This lesson follows a nanobody, a single-domain antibody of 116 residues, as mutations are tried against a stress-response A/B barrel domain-containing protein from the fungus Dissophora globulifera. The sequence used may be one domain of it.

Target sequence: MTIAHVVLLKVKPSVSEEKAQEILKALADLREKLPKGVMQSVHLGTNFADHNQGFTHSFTMTFKTKEDLEFYNVSEVHQDVAKNLVFPNIDDVLAVDYNVVDYSYPLI

Starting nanobody sequence: QVQLVESGGGLVQPRGSLRLSCAASGFTISSYYMSWYRQAPGKEREMVSTISKSGRFTNYSDSVKGRFTISRDNAKNTVYLHMNSLKPEDTAVYYCNAFSYRPDPWGQGTQVTVSS

Computed backbone of the complex, before any changes:
Amino acid sequence: MTIAHVVLLKVKPSVSEEKAQEILKALADLREKLPKGVMQSVHLGTNFADHNQGFTHSFTMTFKTKEDLEFYNVSEVHQDVAKNLVFPNIDDVLAVDYNVVDYSYPLI
Amino acid sequence: QVQLVESGGGLVQPRGSLRLSCAASGFTISSYYMSWYRQAPGKEREMVSTISKSGRFTNYSDSVKGRFTISRDNAKNTVYLHMNSLKPEDTAVYYCNAFSYRPDPWGQGTQVTVSS
């Protein structure tokens, strides 16, 4: 069952957009640094919503299983990016993890 | 106020064992992935081990796999590192840390010295 891992970042106002994009690039690169098939997909960008509560950027990753998400979370490559690039440059983070639900109707 | 207090270090002979403890106060570790790091003189702080919120998933650096075991007791708000088959290369100050977006709550660490 596919797992969605959605993260909103509140990047510090003092951090340039260039630096913020560097951080997003490092997060995107994790897919290739993990064993093949752990992270199915990653996409990310700058938040342009009006009702954003100060969250400036976001990324979404998908995993085949909860076990793959847990492997990612404890992996050294993820921990290093988080501690060295993400956490020093943000004021807040919000994460949402859910099992993807498909509302498909049968074809006749 | 957030604090992490490491303890259980000491001087030990090669192939000896130690159990390190990390007591947290000011926050509840059950909400966080918890890690052990170490820093040898003149070296960068490096990850040793990480444990998931429930304790179900763990990871270890290659240098300690099979010798060290991380565990947590969420009811006691404490993380442990059981170190077996210790080598002189394991000599370092050991730190625990929460995986948190707030300023990292590093403690003073606990010194582990493995005699050569």
């Amino acid at each position: 069952m596919t797992i969605a891992h959605v993260v909103l970042l509140k990047v510090k106002p003092s951090v340039s957009e260039e630096k913020a994009q560097e951080i997003l690039k490092a997060l995107a690169d994790l897919r290739e640094k993990l064993p093949k098939g752990v992270m199915q997909s990653v996409h990310l960008g700058t938040n342009f919503a009006d009702h954003n509560q100060g969250f400036t950027h976001s990324f979404t990753m998908t995993f085949k299983t909860k076990e793959d998400l847990e492997f990612y979370n404890v992996s050294e490559v993820h921990q290093d990016v988080a501690k060295n690039l993400v956490f020093p440059n943000i004021d807040d983070v919000l994460a949402v993890d859910y099992n993807v639900v498909d509302y498909s109707y049968p074809l006749i | 106020q957030v604090q992490l207090v490491e303890s259980g270090g000491g001087l030990v002979q090669p192939r000896g064992s130690l159990r390190l403890s990390c007591a947290a106060s000011g926050f509840t570790i059950s909400s966080y992935y918890m890690s052990w790091y170490r820093q040898a003189p003149g070296k960068e702080r490096e990850m040793v081990s990480t444990i998931s919120k429930s304790g179900r998933f763990t990871n270890y650096s290659d240098s300690v796999k099979g010798r060290f075991t991380i565990s947590r007791d969420n009811a006691k708000n404490t993380v442990y590192l059981h170190m077996n088959s210790l080598k002189p290369e394991d000599t370092a100050v050991y730190y625990c840390n929460a995986f948190s977006y707030r300023p990292d709550p590093w403690g003073q660490g606990t010194q582990v010295t493995v005699s050569s």

Residues are numbered sequentially along each chain as shown. Three loops, CDR1, CDR2 and CDR3, usually do most of a nanobody's binding. How this starting design sits on the target is unsettled: its modelled placement is too uncertain to name contacts. All structures here are computed, and each effect comes from comparing a prediction model's interface scores, not from a laboratory measurement. The design to beat is called the template, and a variant that is predicted to do better takes its place.

What is the predicted effect on the binder's affinity for the target of Phe57 to Ser in CDR2 together with Asp104 to Asn in CDR3?

Result: Predicted affinity decreases, and the template stays as it is. One mutation swaps an aromatic ring for a small polar group, and the other removes a negative charge. Neither the template nor the variant has a reliable placement, so the contacts cannot say which change matters.

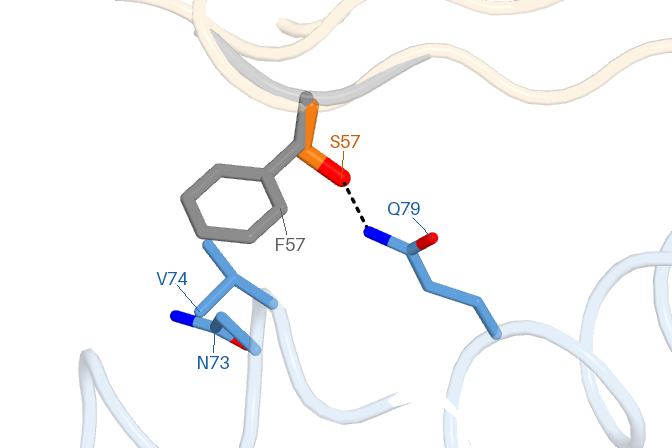
Close-up of Phe57 to Ser, with the old side chain gray, the new one orange and target residues Asn73, Val74 and Gln79 blue; the old binder is laid onto the new pose. These views use one predicted model apiece and draw its polar contacts as dashes; the description keeps to bonds found in a majority of the models.

With respect to the target, does the variant with Ser35 to Arg in CDR1 and Thr50 to Val in CDR2 bind more tightly than the template?

Result: No; binding is predicted to be weaker, and the template is kept. The first mutation adds bulk and positive charge, while the second trades a hydroxyl for a purely greasy side chain. With no dependable pose before or after, the cause stays open.

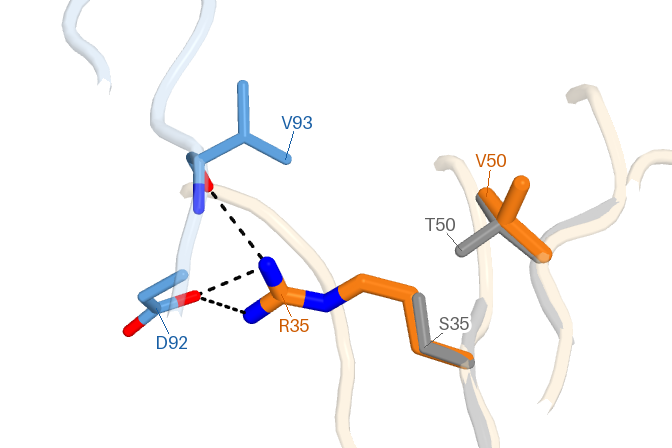
Close-up of Ser35 to Arg and Thr50 to Val near target residues Asp92 and Val93, with the old binder laid onto the new pose.

A colleague thinks that the variant with Arg56 to Leu in CDR2 and Phe99 to Tyr in CDR3 binds the target more poorly than the template. Is that so?

Result: Yes, the colleague's view matches the prediction, and neither mutation is carried forward. Position 56 loses a positive charge, and position 99 gains a hydroxyl on its ring. Again no trustworthy contacts are available to separate the two.

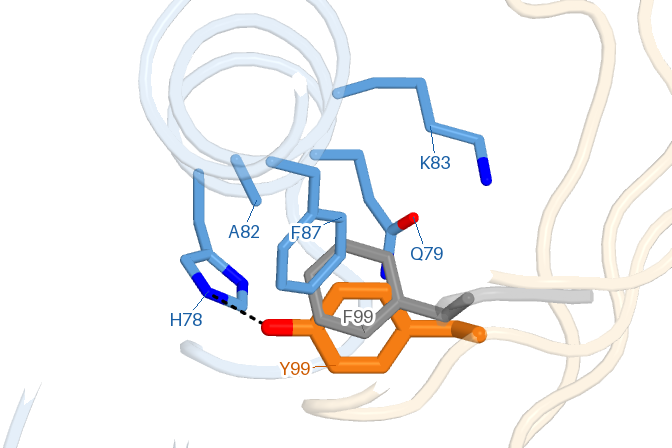
Close-up of Phe99 to Tyr near target residues His78, Gln79, Ala82, Lys83 and Phe87.

Is the Asn59 to Val variant, changed at a single CDR2 position, predicted to be an improvement on the template?

Result: No, it is predicted to be a step backward, so Asn59 remains. Valine is similar in size to asparagine but cannot hydrogen-bond through its side chain. That loss may matter, though the uncertain placement shows no contact to confirm it.

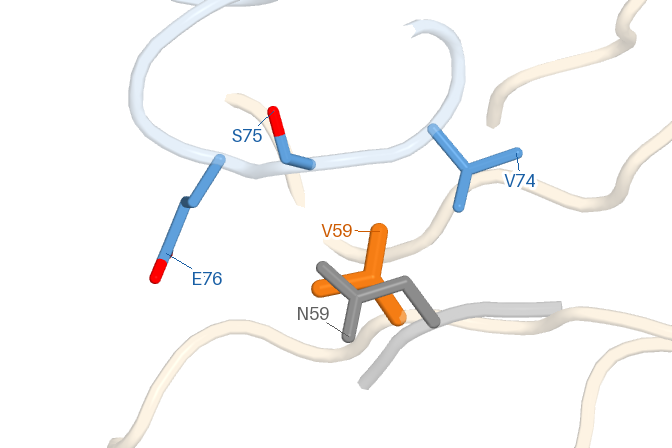
Close-up of Asn59 to Val near target residues Val74, Ser75 and Glu76.

If the binder carried Tyr101 to Trp in CDR3, would its binding to the target get stronger?

Result: Yes, it is predicted to get much stronger, and Trp101 joins the template. The model now settles on a confident pose, with Trp101 packed against the target's Phe87, Ile90, Asp91, Asp92 and Val93. Tryptophan's larger aromatic surface probably suits this partly greasy patch. As the only mutation, it earns the predicted gain by itself.

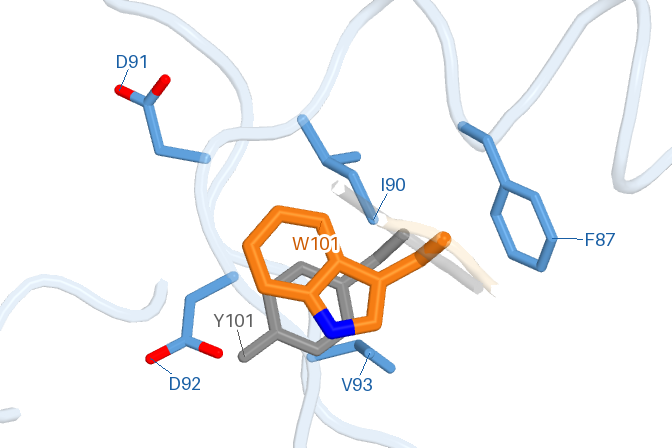
Close-up of Tyr101 to Trp near target residues Phe87, Ile90, Asp91, Asp92 and Val93.

What is the predicted effect on affinity of Tyr33 to Thr in CDR1?

Result: Predicted affinity decreases, and Tyr33 stays. In the template, Tyr33 hydrogen-bonds to the target's Glu70 and Asn73 and packs on Asn73 and Val74. Thr33 makes only slight contact with Asn73, Val74 and Gln79. The binder's Ser52 and Ser54 both gain hydrogen bonds to Glu70, yet these do not make up the difference. Threonine is probably too small to fill the space.

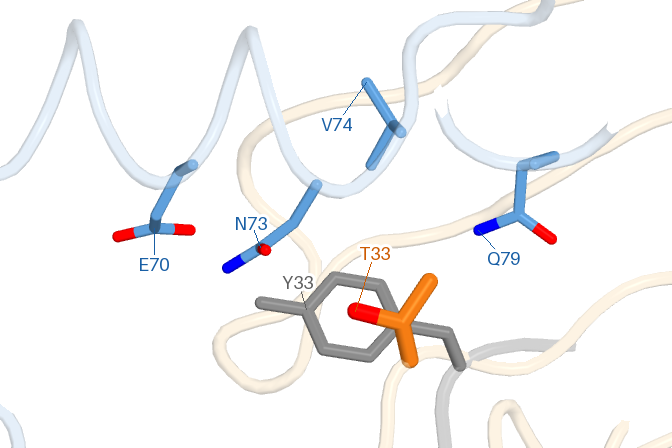
Close-up of Tyr33 to Thr near target residues Glu70, Asn73, Val74 and Gln79.

Does the variant with Phe57 to Tyr in CDR2 and Ser100 to Met in CDR3 bind the target more tightly than the template?

Result: Yes, it is predicted to bind more tightly, and both mutations enter the template. Tyr57 keeps the ring's packing on the target's Glu67 and Glu70 and adds a hydrogen bond to Glu67, a plausible benefit of its hydroxyl. Met100, like Ser100 before it, only grazes Phe87. Elsewhere, binder Tyr37 stops packing on Lys83, and binder Arg102 comes near Lys12, which has the same charge. The two mutations arrive together, so the credit cannot be divided.

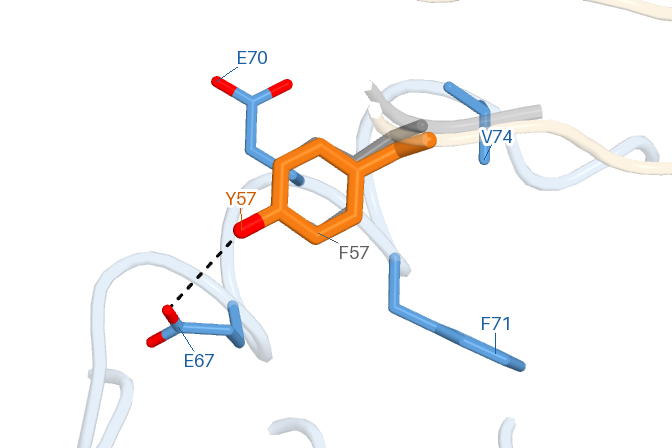
Close-up of Phe57 to Tyr near target residues Glu67, Glu70, Phe71 and Val74.

Is it true, as a colleague believes, that the variant with Tyr57 to Ser in CDR2 and Asp104 to Arg in CDR3 binds more poorly than the template?

Result: Yes, the prediction agrees, and by a large margin; the template is unchanged. Ser57 has no lasting contact, where Tyr57 had held Glu67 and Glu70. Asp104 had formed a salt bridge with the target's Lys83, and arginine reverses that charge, which would likely repel the lysine. The whole pose also shifts, leaving Arg104 just brushing Asp92 and Val93, so the separate costs cannot be told apart.

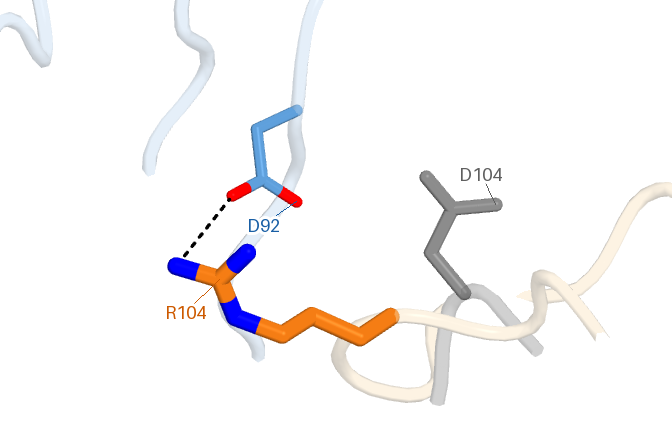
Close-up of Asp104 to Arg near target residue Asp92, with the old binder laid onto the new pose.

Is the variant with Met100 to Gly and Arg102 to Tyr, both in CDR3, predicted to be an improvement on the template?

Result: No, it is predicted to be a large step backward, and both mutations are dropped. Gly100 still grazes Phe87, and Tyr102 touches Ile90 lightly instead of sitting near Lys12. The telling loss is next door: Trp101 no longer packs on Phe87, Ile90 or Asp91. The pair seems to disturb the tryptophan between them, though which mutation does so is unclear.

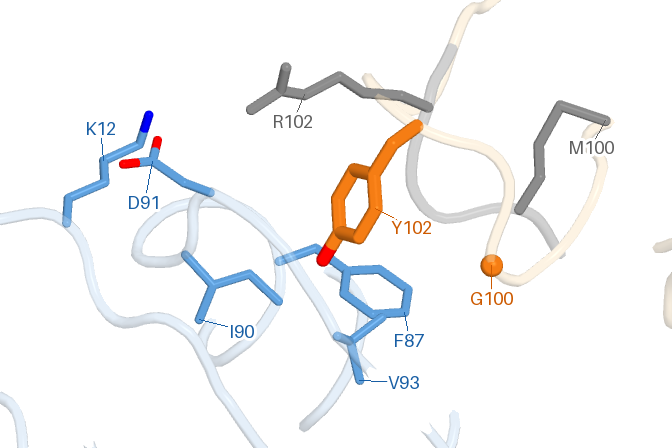
Close-up of Met100 to Gly and Arg102 to Tyr near target residues Lys12, Phe87, Ile90, Asp91 and Val93.

If the binder carried Ile51 to Val in CDR2 and Pro103 to Leu in CDR3, would its binding get stronger?

Result: Yes, it is predicted to get stronger, and the template takes on both. The contacts do not explain why. Ile51 had touched Val74 only lightly and Val51 has no steady contact, while position 103 meets nothing before or after. Arg102 does move out of Lys12's reach, but the previous variant also lost that closeness and fared far worse.

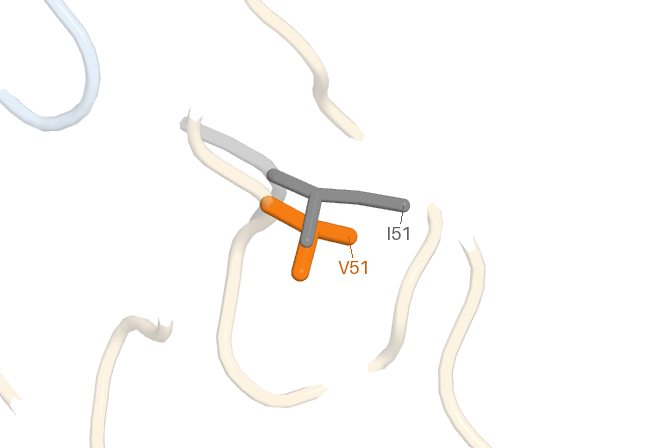
Close-up of Ile51 to Val, with no target residue near enough to be drawn.

What is the predicted effect on affinity of Tyr33 to Lys in CDR1 together with Thr50 to Tyr in CDR2?

Result: Predicted affinity decreases greatly, and the template holds. Tyr33 had bonded to Glu70 and Asn73 and packed on Asn73 and Val74, while Thr50 had packed on Val74. The variant has no reliable pose, so those contacts can no longer be counted on. A bulky ring at position 50 may crowd the interface, but the pairing leaves each mutation's share unknown.

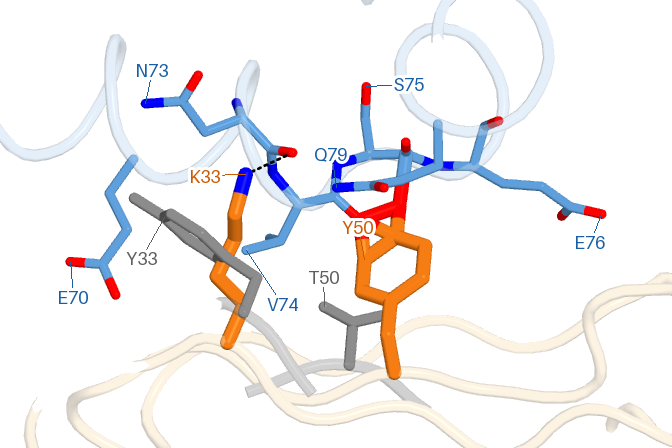
Close-up of Tyr33 to Lys and Thr50 to Tyr near target residues Glu70, Asn73, Val74, Ser75, Glu76 and Gln79.

Does the Tyr33 to Leu variant, changed only in CDR1, bind the target more tightly than the template?

Result: Yes, tighter binding is predicted, and Leu33 enters the template. This is surprising from the contacts at position 33 alone: the hydrogen bonds to Glu70 and Asn73 disappear, as does the packing on Val74, leaving Leu33 packed on Asn73. In partial return, the binder's Thr50 gains a hydrogen bond to Gln79, which may help offset the losses.

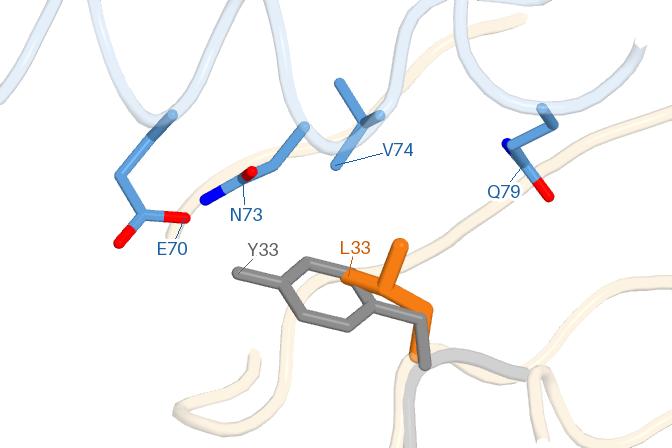
Close-up of Tyr33 to Leu near target residues Glu70, Asn73, Val74 and Gln79.

A colleague suspects that Asn59 to Gln in CDR2 makes the binder bind more poorly than the template. Does the prediction agree?

Result: Yes, it agrees, and Asn59 is retained. The asparagine side chain hydrogen-bonds to the backbone of the target's Val74 and packs on that residue. Gln59 keeps the packing but loses the bond. The same amide group on a longer side chain probably does not fit as well.

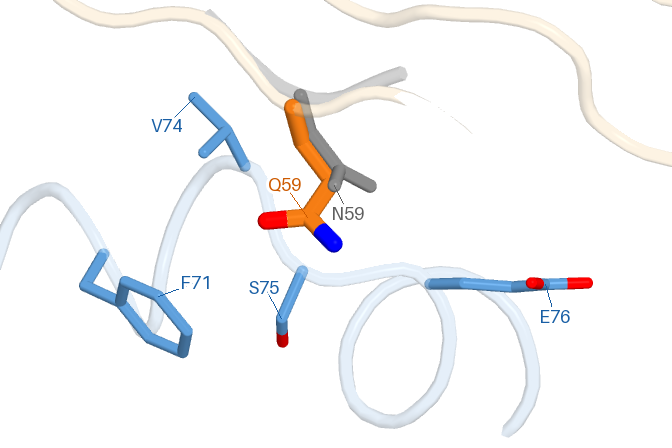
Close-up of Asn59 to Gln near target residues Phe71, Val74, Ser75 and Glu76.

Is the Phe99 to Gly variant, altered in CDR3, predicted to be an improvement on the template?

Result: No, it is predicted to be a large step backward, and Phe99 stays. Phe99 packs across the target's His78, Gln79, Ala82, Lys83 and Phe87; Gly99, with no side chain to offer, just grazes Phe87. The hydrogen bonds from binder Ser35 and Thr50 to Gln79 vanish too. Tyr37 regains packing on Lys83, which is no match for what is lost.

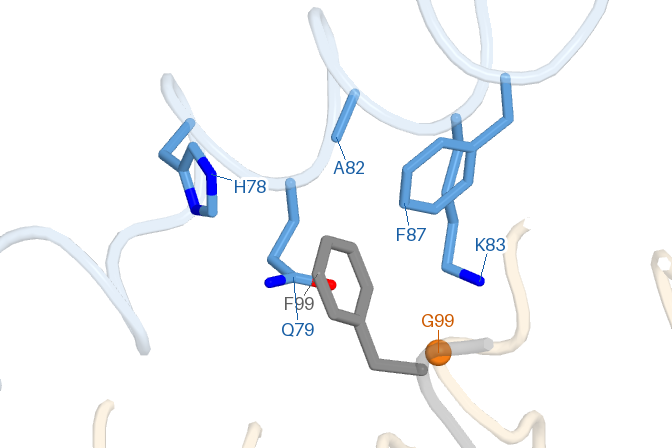
Close-up of Phe99 to Gly near target residues His78, Gln79, Ala82, Lys83 and Phe87.

If the binder carried Tyr57 to Glu in CDR2, would its binding get stronger?

Result: No, it is predicted to weaken greatly instead, so Tyr57 is kept. In the current template, Tyr57 packs on the target's Glu67 and Glu70. A glutamate brings a third negative charge to this acidic spot, and repulsion is the likely problem. The variant no longer has a dependable pose.

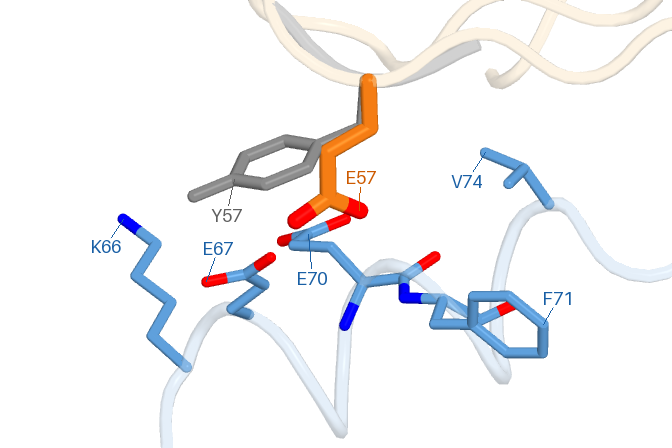
Close-up of Tyr57 to Glu near target residues Lys66, Glu67, Glu70, Phe71 and Val74, with the variant laid onto the earlier design's pose.

What is the predicted effect on affinity of Asn59 to Asp in CDR2?

Result: Predicted affinity decreases greatly, and the template does not change. Asp59 packs on Val74 and Ser75, and its side chain bonds to the backbone of Glu76 instead of that of Val74. Contact is therefore not lacking, but the new negative charge lies near an acidic residue, which is probably unfavorable.

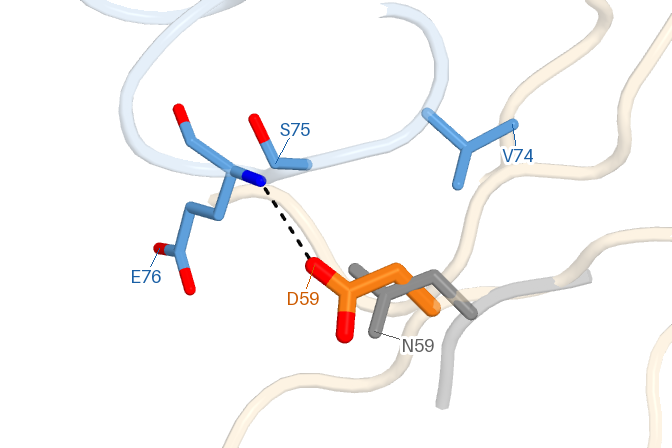
Close-up of Asn59 to Asp near target residues Val74, Ser75 and Glu76.

Does the variant with Tyr57 to Phe in CDR2 and Met100 to Asn in CDR3 bind more tightly than the template?

Result: No; binding is predicted to be much weaker, and both mutations are discarded. Phe57 still packs on Glu67 and Glu70, while Asn100 loses the light touch on Phe87. Nearby, Trp101 leaves Phe87 for Ala82 and Val86, Asp104 packs on Phe87, and Phe99 loses His78 and Gln79. CDR3 seems to have rearranged, but the pairing hides which mutation is responsible.

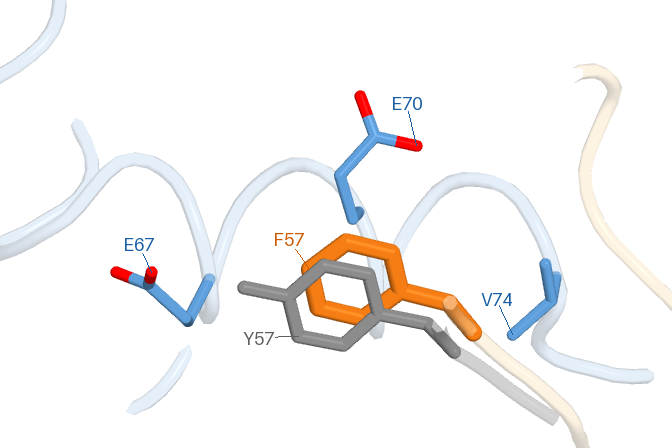
Close-up of Tyr57 to Phe near target residues Glu67, Glu70 and Val74.

Is a colleague right that the variant with Ser35 to Val in CDR1 and Asn97 to Gly in CDR3 binds more poorly than the template?

Result: Yes, that is the prediction, by a large margin, and the template stands. Ser35 hydrogen-bonds to the target's Gln79 and Asn97 to Lys83. Neither valine nor glycine has a side chain able to make such a bond, which likely contributes, and the variant has no reliable pose. The two losses cannot be weighed separately.

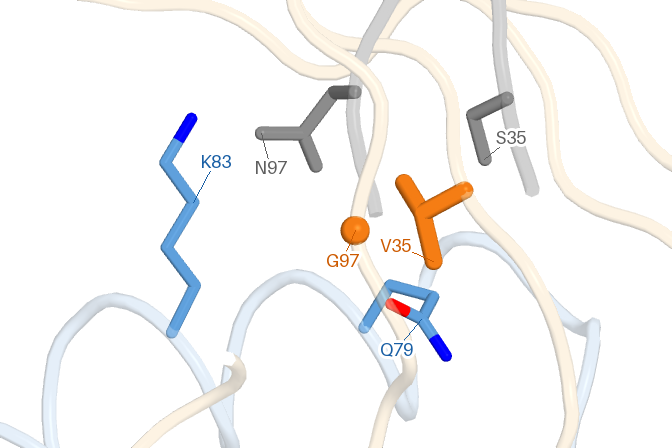
Close-up of Ser35 to Val and Asn97 to Gly near target residues Gln79 and Lys83.

The best design is therefore the template carrying Leu33, Val51, Tyr57, Met100, Trp101 and Leu103. It is predicted to be far better than the starting design, with a confident modelled interface.

Final nanobody sequence: QVQLVESGGGLVQPRGSLRLSCAASGFTISSYLMSWYRQAPGKEREMVSTVSKSGRYTNYSDSVKGRFTISRDNAKNTVYLHMNSLKPEDTAVYYCNAFMWRLDPWGQGTQVTVSS

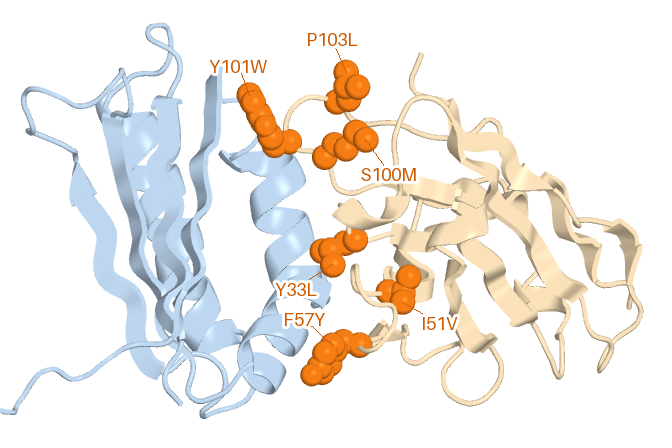
The whole final complex, with the target pale blue, the binder pale orange and the side chains that differ from the start shown as orange spheres.

What, then, does this target want from a binder? The predictions favor large aromatic side chains in CDR3: Trp101 against Phe87, Ile90 and the Asp91 to Val93 strand, and Phe99 across His78 to Phe87. Around them, Asp104 suits the positive Lys83, and Asn97 bonds to the same lysine, although both positions were changed only alongside others.

In CDR2, position 59 wants asparagine: valine, glutamine and aspartate each do worse alone. Position 57 favors an aromatic ring beside Glu67 and Glu70, with tyrosine perhaps better than phenylalanine, though that comparison always includes a second mutation. Glutamate there is clearly unfavorable. Thr50 and Ser35 seem best left small and polar, facing Gln79, again with evidence only from paired mutations. At position 33, leucine is favored over tyrosine, and threonine falls short of tyrosine.

The predictions advise against adding negative charge near Glu67, Glu70 and Glu76, stripping side chains from CDR3, or disturbing the neighbors of Trp101. The gain from Val51 and Leu103 remains unexplained, a reminder that contacts do not tell the whole story.